# Substitutions in a minibinder against an SMI1/KNR4 family protein

The target is an SMI1/KNR4 family protein from Yinghuangia.

Target sequence: MKPRLWEVLDLPVREPAPTDWAQVEASLGTALPEDYKQVVSRYRGLVVGGFIRVLHPHGRRQGMDIVVEDESNRAWIEFLHEEAEFGEYEPPPYAAFPQPGGILRWGVTIDGDYCHWVTNPHGPDTWHVVVSEHKGDQWTEFPGGFEDFLSAFFLDRSRVTCFRPDWPATDSTSCFRE

Starting binder: MSEEEKVKEEYRKFRKALKRIIKIIPHEKRKVLFSPDYDDEIIEILNIMESAVYAIAKKMRKRYKKVMKKLKK

Folding the sequences together gives this model.
């Protein structure tokens, strides 16, 4: 059995806090991956390795609300497709969620990279990760889900090549707020 | 230059300016989000600004499409 993300990050074992997932999923218009829900119900405000901030429900005042960020992401992706109509840029290779294959944002890095799932109708536990890099129009797919990606980022950067190479730093730790 | 071309060029300039603003807001949010002095009020203001900028972008796109449709007739 692969270790859980909180074991990889050396976080204290916690029980999940009550979360109205039915309300959150209704607001997004989709079910969410089970591994994601298990992590954020235990660790709100999670920052992995001091580098990746994980979005969670009801984090509006903390700037980490997955529903608020989805509204922004949908608008941004839609805006980029409109920009392509003028022939100045290549369109992003992803649709705006909730279109099939659309991306749903779940994280942000200190450098401004965004972490997403590539959604599909077969179920949220099948979604893989894609990263939109902060410096441009580059999109890097990762052949795995939420927990696999974050574990790989922390343990084996050879599997996660889209971020600056000096991270995690020697003294990098993970933290959460509740 | 035709009226269609003038309208297109003005809209293109507007979208360029808007894109720069859209990129600034998340950059400012990250400064706050990763600061030891995290300030929820600043984040809230930036979220509101981001929402307003996208609302303006949508309204201007609708107006542009309407104008272009009339000009092509």
């Amino acid at each position: 059995m692969k270790p859980r993300l909180w074991e990889v990050l050396d976080l204290p074992v916690r029980e999940p806090a009550p979360t109205d997932w039915a309300q959150v999923e209704a607001s997004l218009g989709t079910a969410l991956p089970e591994d994601y829900k298990q992590v954020v119900s235990r660790y709100r405000g999670l920052v992995v390795g001091g580098f990746i901030r994980v979005l969670h429900p009801h984090g509006r005042r903390q700037g980490m609300d997955i529903v608020v960020e989805d509204e922004s992401n949908r608008a941004w992706i839609e805006f980029l497709h409109e920009e392509a109509e003028f022939g100045e840029y290549e369109p992003p290779p992803y649709a705006a969620f909730p279109q099939p294959g659309g991306i749903l944002r779940w994280g942000v890095t200190i450098d401004g990279d965004y972490c997403h799932w590539v959604t599909n109708p077969h179920g949220p536990d099948t979604w893989h990760v894609v990263v939109s890099e902060h410096k441009g129009d580059q999109w890097t797919e990762f052949p795995g889900g939420f927990e696999d990606f974050l574990s790989a980022f922390f343990l084996d950067r050879s599997r996660v090549t889209c971020f600056r190479p000096d991270w995690p730093a020697t003294d990098s730790t993970s933290c959460f707020r509740e | 230059m035709s009226e269609e071309e003038k309208v297109k060029e003005e809209y293109r300039k507007f979208r360029k300016a808007l894109k720069r603003i859209i990129k600034i807001i998340p950059h400012e949010k990250r400064k706050v989000l990763f600061s030891p002095d995290y300030d929820d009020e600043i984040i809230e203001i930036l979220n509101i600004m981001e929402s307003a900028v996208y609302a303006i972008a949508k309204k201007m796109r609708k107006r542009y499409k309407k104008v272009m449709k009339k000009l092509k007739k």

All structures and binding outcomes here are computed predictions, not laboratory measurements.

Step 1. R15I+F34H seemed to diminish predicted affinity sharply relative to the starting binder. In the first helix, Arg15 had formed a salt bridge with target Glu83 and rested against Phe86, whereas isoleucine only touched Glu83. Phe34 had nestled among target Phe51, Arg53, Thr109 and Ile110, but the more polar histidine reached only Ile110. Lost hydrophobic packing was a plausible cause, and the starting binder remained the current lead.

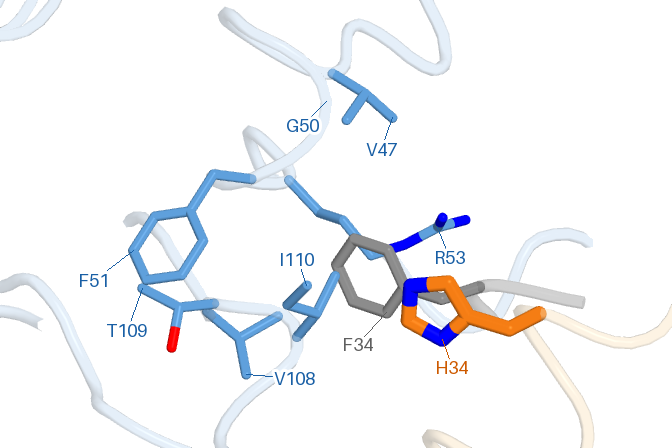
F34H near target Phe51, Arg53 and Ile110, with the old side chain gray, the new one orange and target residues blue. Each close-up shows one of several predicted models, with close polar atoms joined by dashes; the text goes by what most predictions agree on, which may be fewer bonds.

Step 2. Carrying L18K, the binder formed a weaker predicted interaction than the current lead. Leu18, in the first helix, had grazed target Phe79. Lysine packed against that ring and paired with Glu82, while binder Arg12 lost its salt bridge to target Glu88. The new charge pair apparently did not offset its costs, and leucine stayed.

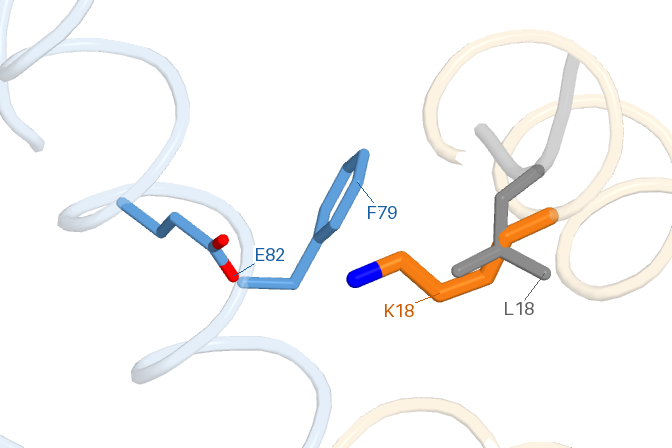
L18K beside target Phe79 and Glu82.

Step 3. Under R61K, binding was predicted to be essentially unaffected. Lysine preserved this second-helix position's positive charge, along with its packing and salt bridge with target Glu82. The lead was unchanged.

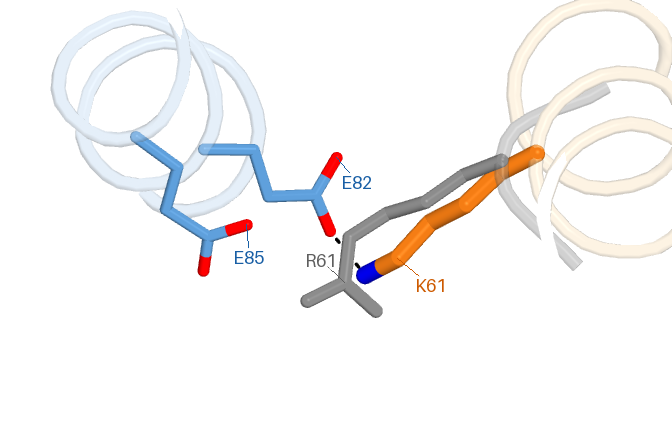
R61K beside target Glu82 and Glu85.

Step 4. K19R was computed to be beneficial. Lys19, in the first helix, had lain against target Phe79. Arginine kept that contact and added salt bridges to Glu83 and Glu88, probably because its broad guanidinium group could engage several carboxylates. Binder Leu18 and Tyr54 also settled onto target Phe79. This variant became the current lead.

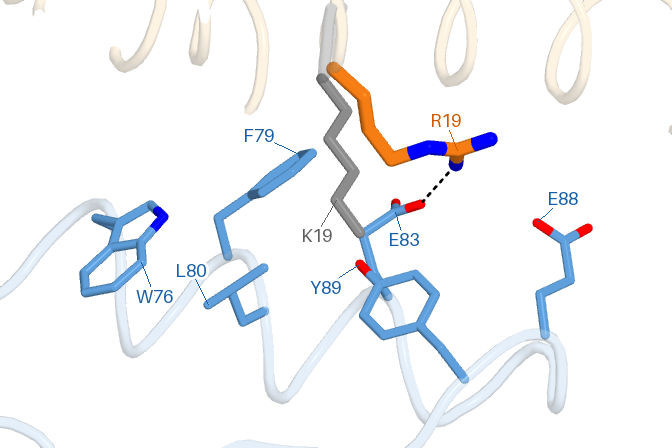
K19R among target Phe79, Glu83 and Glu88.

Step 5. R30A+K58H seemed to enhance predicted affinity. Arg30, in the first helix, had contacted target Val108, Asp111 and Gly112, while the small alanine sat against Ile110. In the second helix, Lys58 gave up a salt bridge to target Glu78, and histidine found no steady partner. Binder Lys23 gained a salt bridge to target Asp137. Removing bulk may have let the binder seat differently, but neither substitution was tested alone. Both were carried forward.

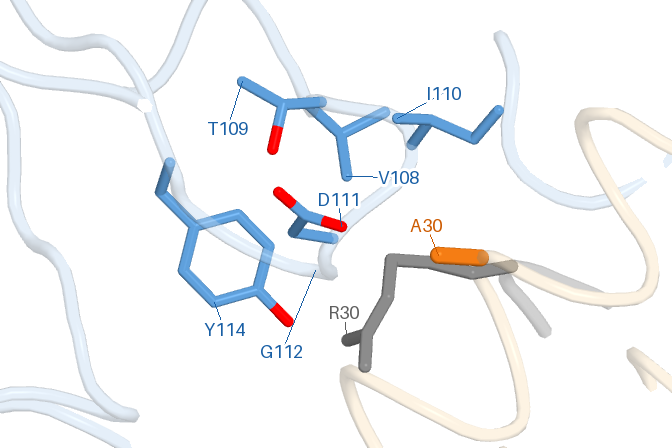
R30A near target Val108, Ile110, Asp111 and Gly112.

Step 6. With D39S, the binder's predicted interaction matched that of the current lead. Both aspartate and serine, in the loop between the helices, only brushed target Arg61, so the negative charge apparently contributed little. Asp39 was retained.

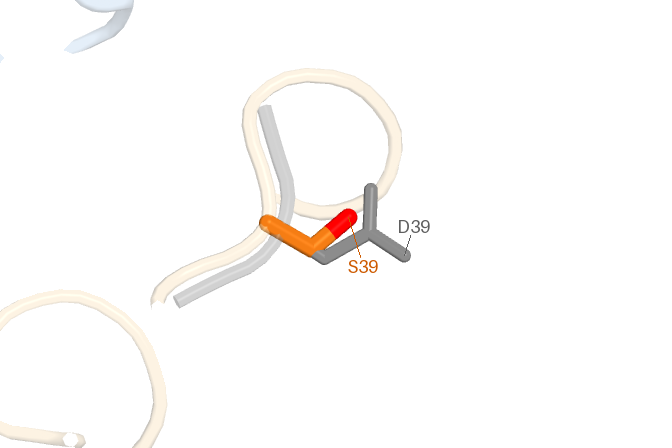
D39S, with no target residue close enough to be drawn.

Step 7. Under Y64Q, predicted binding was about the same. Tyr64, late in the second helix, had leaned on target Phe86, and glutamine made no lasting contact. Binder Arg61 gained a salt bridge to target Glu82, so the aromatic contact was either minor or compensated. The substitution was not adopted.

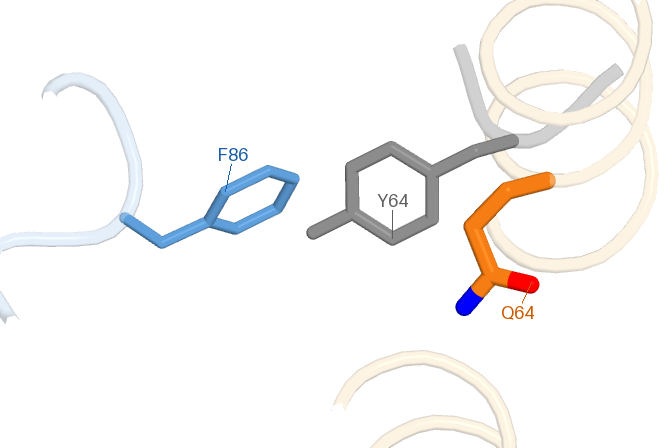
Y64Q beside target Phe86.

Step 8. R15F proved inconsequential in the predictions. Phenylalanine lost arginine's packing and salt bridge with target Glu83 but still lay against Phe86. This tolerance suggested that position 15 did not need a charge and cast more suspicion on F34H in step 1, although isoleucine itself remained untested alone. The lead kept Arg15.

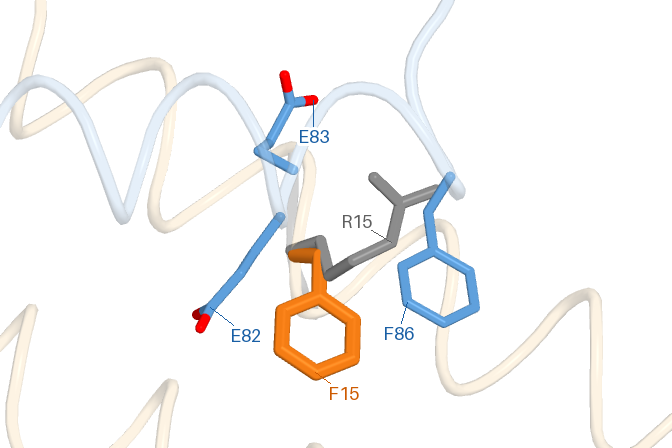
R15F near target Glu83 and Phe86.

Step 9. A30V+Y54H seemed to cut predicted affinity severely. Valine retained alanine's contact with target Ile110 and added Gly112. In the second helix, Tyr54 had spanned target Ala75, Trp76 and Phe79, but histidine fell short of Phe79. Binder Pro26 also lost contact with target Gly112 and Tyr114, and Lys23 lost its bridge to target Asp137. Reduced aromatic cover, extra bulk at position 30, or both could have been responsible. Neither substitution was kept.

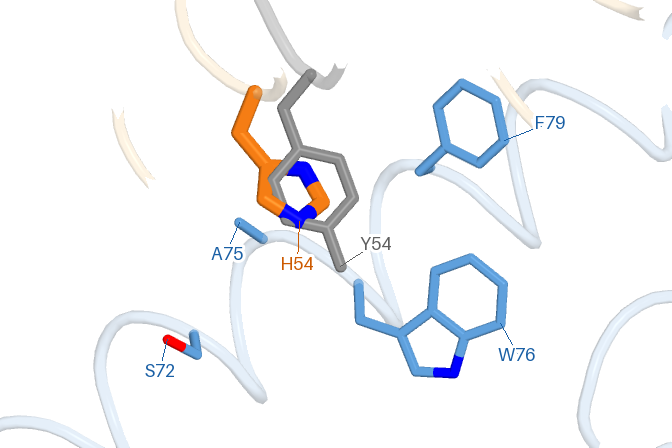
Y54H beside target Ala75, Trp76 and Phe79.

Step 10. Carrying Y38K, the binder was predicted to bind about as well as the current lead. In the loop, Tyr38 had packed against target Arg61 and Met64 and hydrogen-bonded to the Gln62 backbone. Lysine retained only the main-chain hydrogen bond to target Arg61, suggesting that the ring was dispensable. The lead stood.

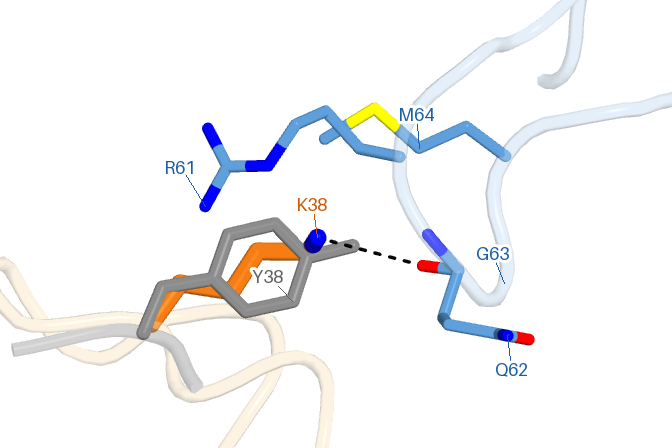
Y38K near target Arg61, Gln62 and Met64.

Step 11. Under P26Q+H27Q, predicted binding was favoured. Pro26, in the first helix, had touched target Gly112 and Tyr114, while glutamine lay against Trp76 and Tyr114. His27 had scarcely reached the target, but Gln27 packed against target His134 and hydrogen-bonded to it. Binder Lys16 also gained a salt bridge to target Glu88. The new contacts may have helped, as may removing a proline, which interrupts helical hydrogen bonding. The pair entered the lead together, their separate contributions unknown.

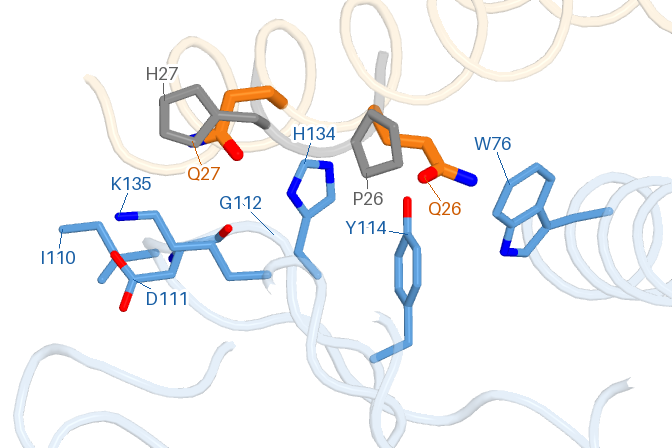
P26Q+H27Q near target Trp76, Tyr114 and His134.

Step 12. I43V+R61F was computed to be neutral. Early in the second helix, valine touched target Gln62 as isoleucine had. Phenylalanine traded binder Arg61's salt bridge with target Glu85 for packing across Glu82, Glu85 and Phe86, perhaps an even exchange. The pair was set aside.

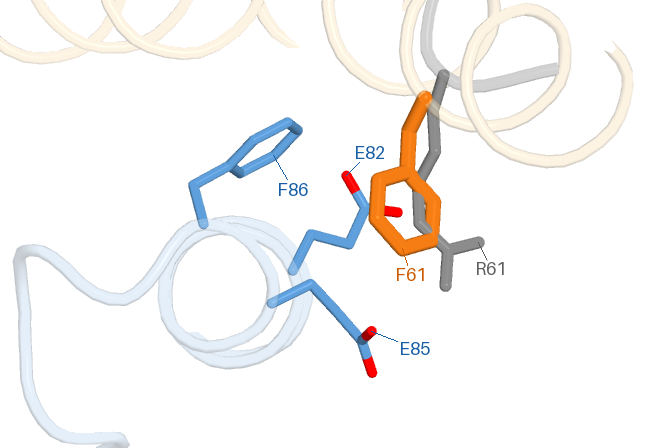
R61F beside target Glu82, Glu85 and Phe86.

Step 13. R12K+L33M seemed to leave predicted affinity intact. In the first helix, Lys12 preserved the salt bridge to target Glu88 and also touched Phe86. Met33 kept leucine's main-chain hydrogen bond to target Arg53 and its packing on Arg53 and Met64, exchanging Gly63 for Val108. Both substitutions conserved the side chain's character, and the lead stayed as it was.

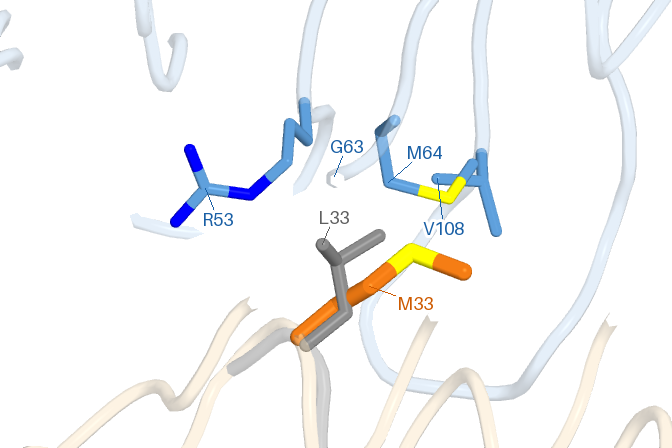
L33M among target Arg53, Gly63, Met64 and Val108.

Step 14. With R19V+N47Q, the predicted interaction was weaker than the current lead's. Valine still touched target Phe79, Glu83 and Tyr89 but could not form Arg19's salt bridges, now with Glu83 and Asp137. In the second helix, lengthening Asn47 to glutamine moved its hydrogen bond from target Gln62 to Ser72. The lost charge was the likelier cause, given step 4, and both substitutions were dropped.

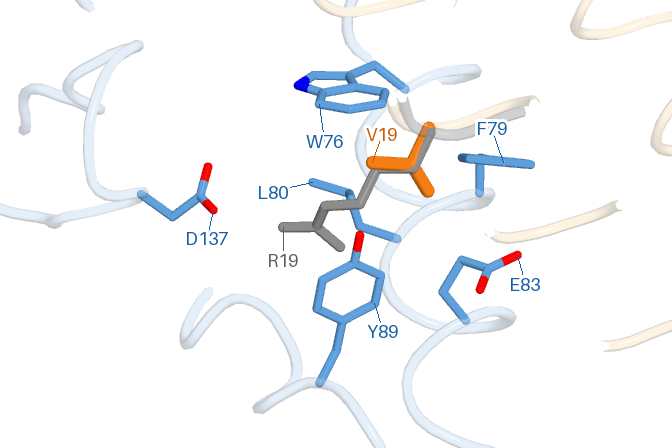
R19V among target Phe79, Glu83, Tyr89 and Asp137.

Step 15. Under L33F+E50R, predicted binding was strongly disfavoured. Phenylalanine kept leucine's contacts and added target Val108, which binder Phe34 then no longer touched. Glu50, in the second helix, had only skimmed target Ser72. Arginine hydrogen-bonded to it and paired with target Glu69, but also approached the like-charged Arg105. Crowding by the rigid ring or charge repulsion may have outweighed the gains. The lead was retained.

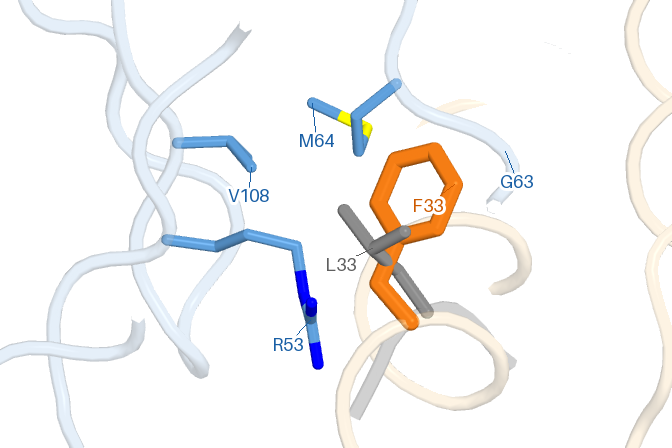
L33F among target Arg53, Gly63, Met64 and Val108.

Step 16. F34S+R61L was computed to be detrimental. Phe34 had filled a site lined by target Val47, Phe51, Arg53, Val108, Thr109 and Ile110, of which serine touched only Ile110. Leu61 still packed against target Glu82 but lost the salt bridge to Glu85. Since step 12 had tolerated losing that bridge, the vacated site was the more probable cause. The pair was discarded.

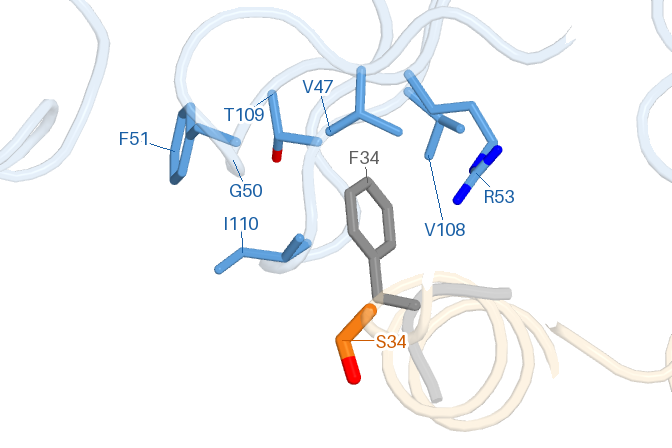
F34S near target Val47, Phe51, Arg53, Val108 and Ile110.

Step 17. F34L+R61N seemed to diminish predicted affinity. Leucine, although hydrophobic, also reached only target Ile110, suggesting that the site called for phenylalanine's size and shape. Asn61 lost the bridge to target Glu85 and hardly touched Glu82, while binder Arg19 lost its bridge to target Asp137. These losses may have contributed too, and the lead was unchanged.

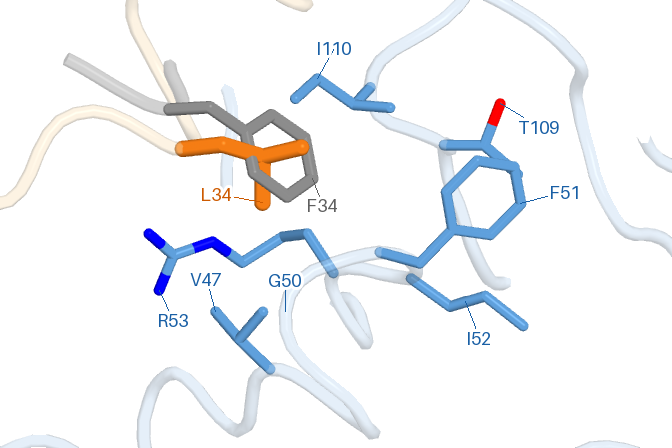
F34L near target Val47, Phe51, Arg53 and Ile110.

The best design was the lead from step 11, carrying K19R+P26Q+H27Q+R30A+K58H, and its predicted binding was far better than that of the starting binder.

Final binder: MSEEEKVKEEYRKFRKALRRIIKIIQQEKAKVLFSPDYDDEIIEILNIMESAVYAIAHKMRKRYKKVMKKLKK

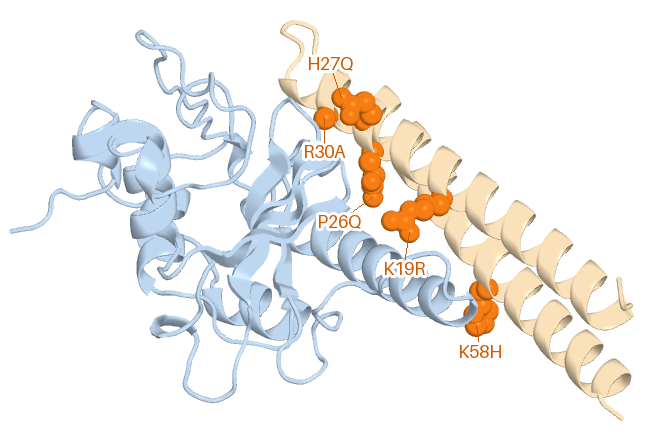
The final complex, with the target pale blue, the binder pale orange and side chains that differ from the start shown as orange spheres.

Against this target, the predictions favoured arginine at binder position 19, lying across target Phe79 and reaching the acidic Glu83 and Asp137. They also favoured phenylalanine at 34, in the largely hydrophobic site around target Phe51 and Ile110, and tyrosine at 54, over target Trp76 and Phe79, though both inferences rested on paired substitutions. Glutamines at 26 and 27 suited the surface around target Tyr114 and His134, and alanine at 30 was favoured together with histidine at 58. Position 33 accepted leucine or methionine, while 12, 15, 38, 39, 43, 61 and 64 each tolerated some change.

The predictions argued against lysine at 18, smaller side chains at 34, and the pairs R19V+N47Q, A30V+Y54H and L33F+E50R. An added salt bridge alone did not ensure better predicted binding, and the favoured designs placed charge among the target's acidic residues while keeping the aromatic packing at 34 and 54.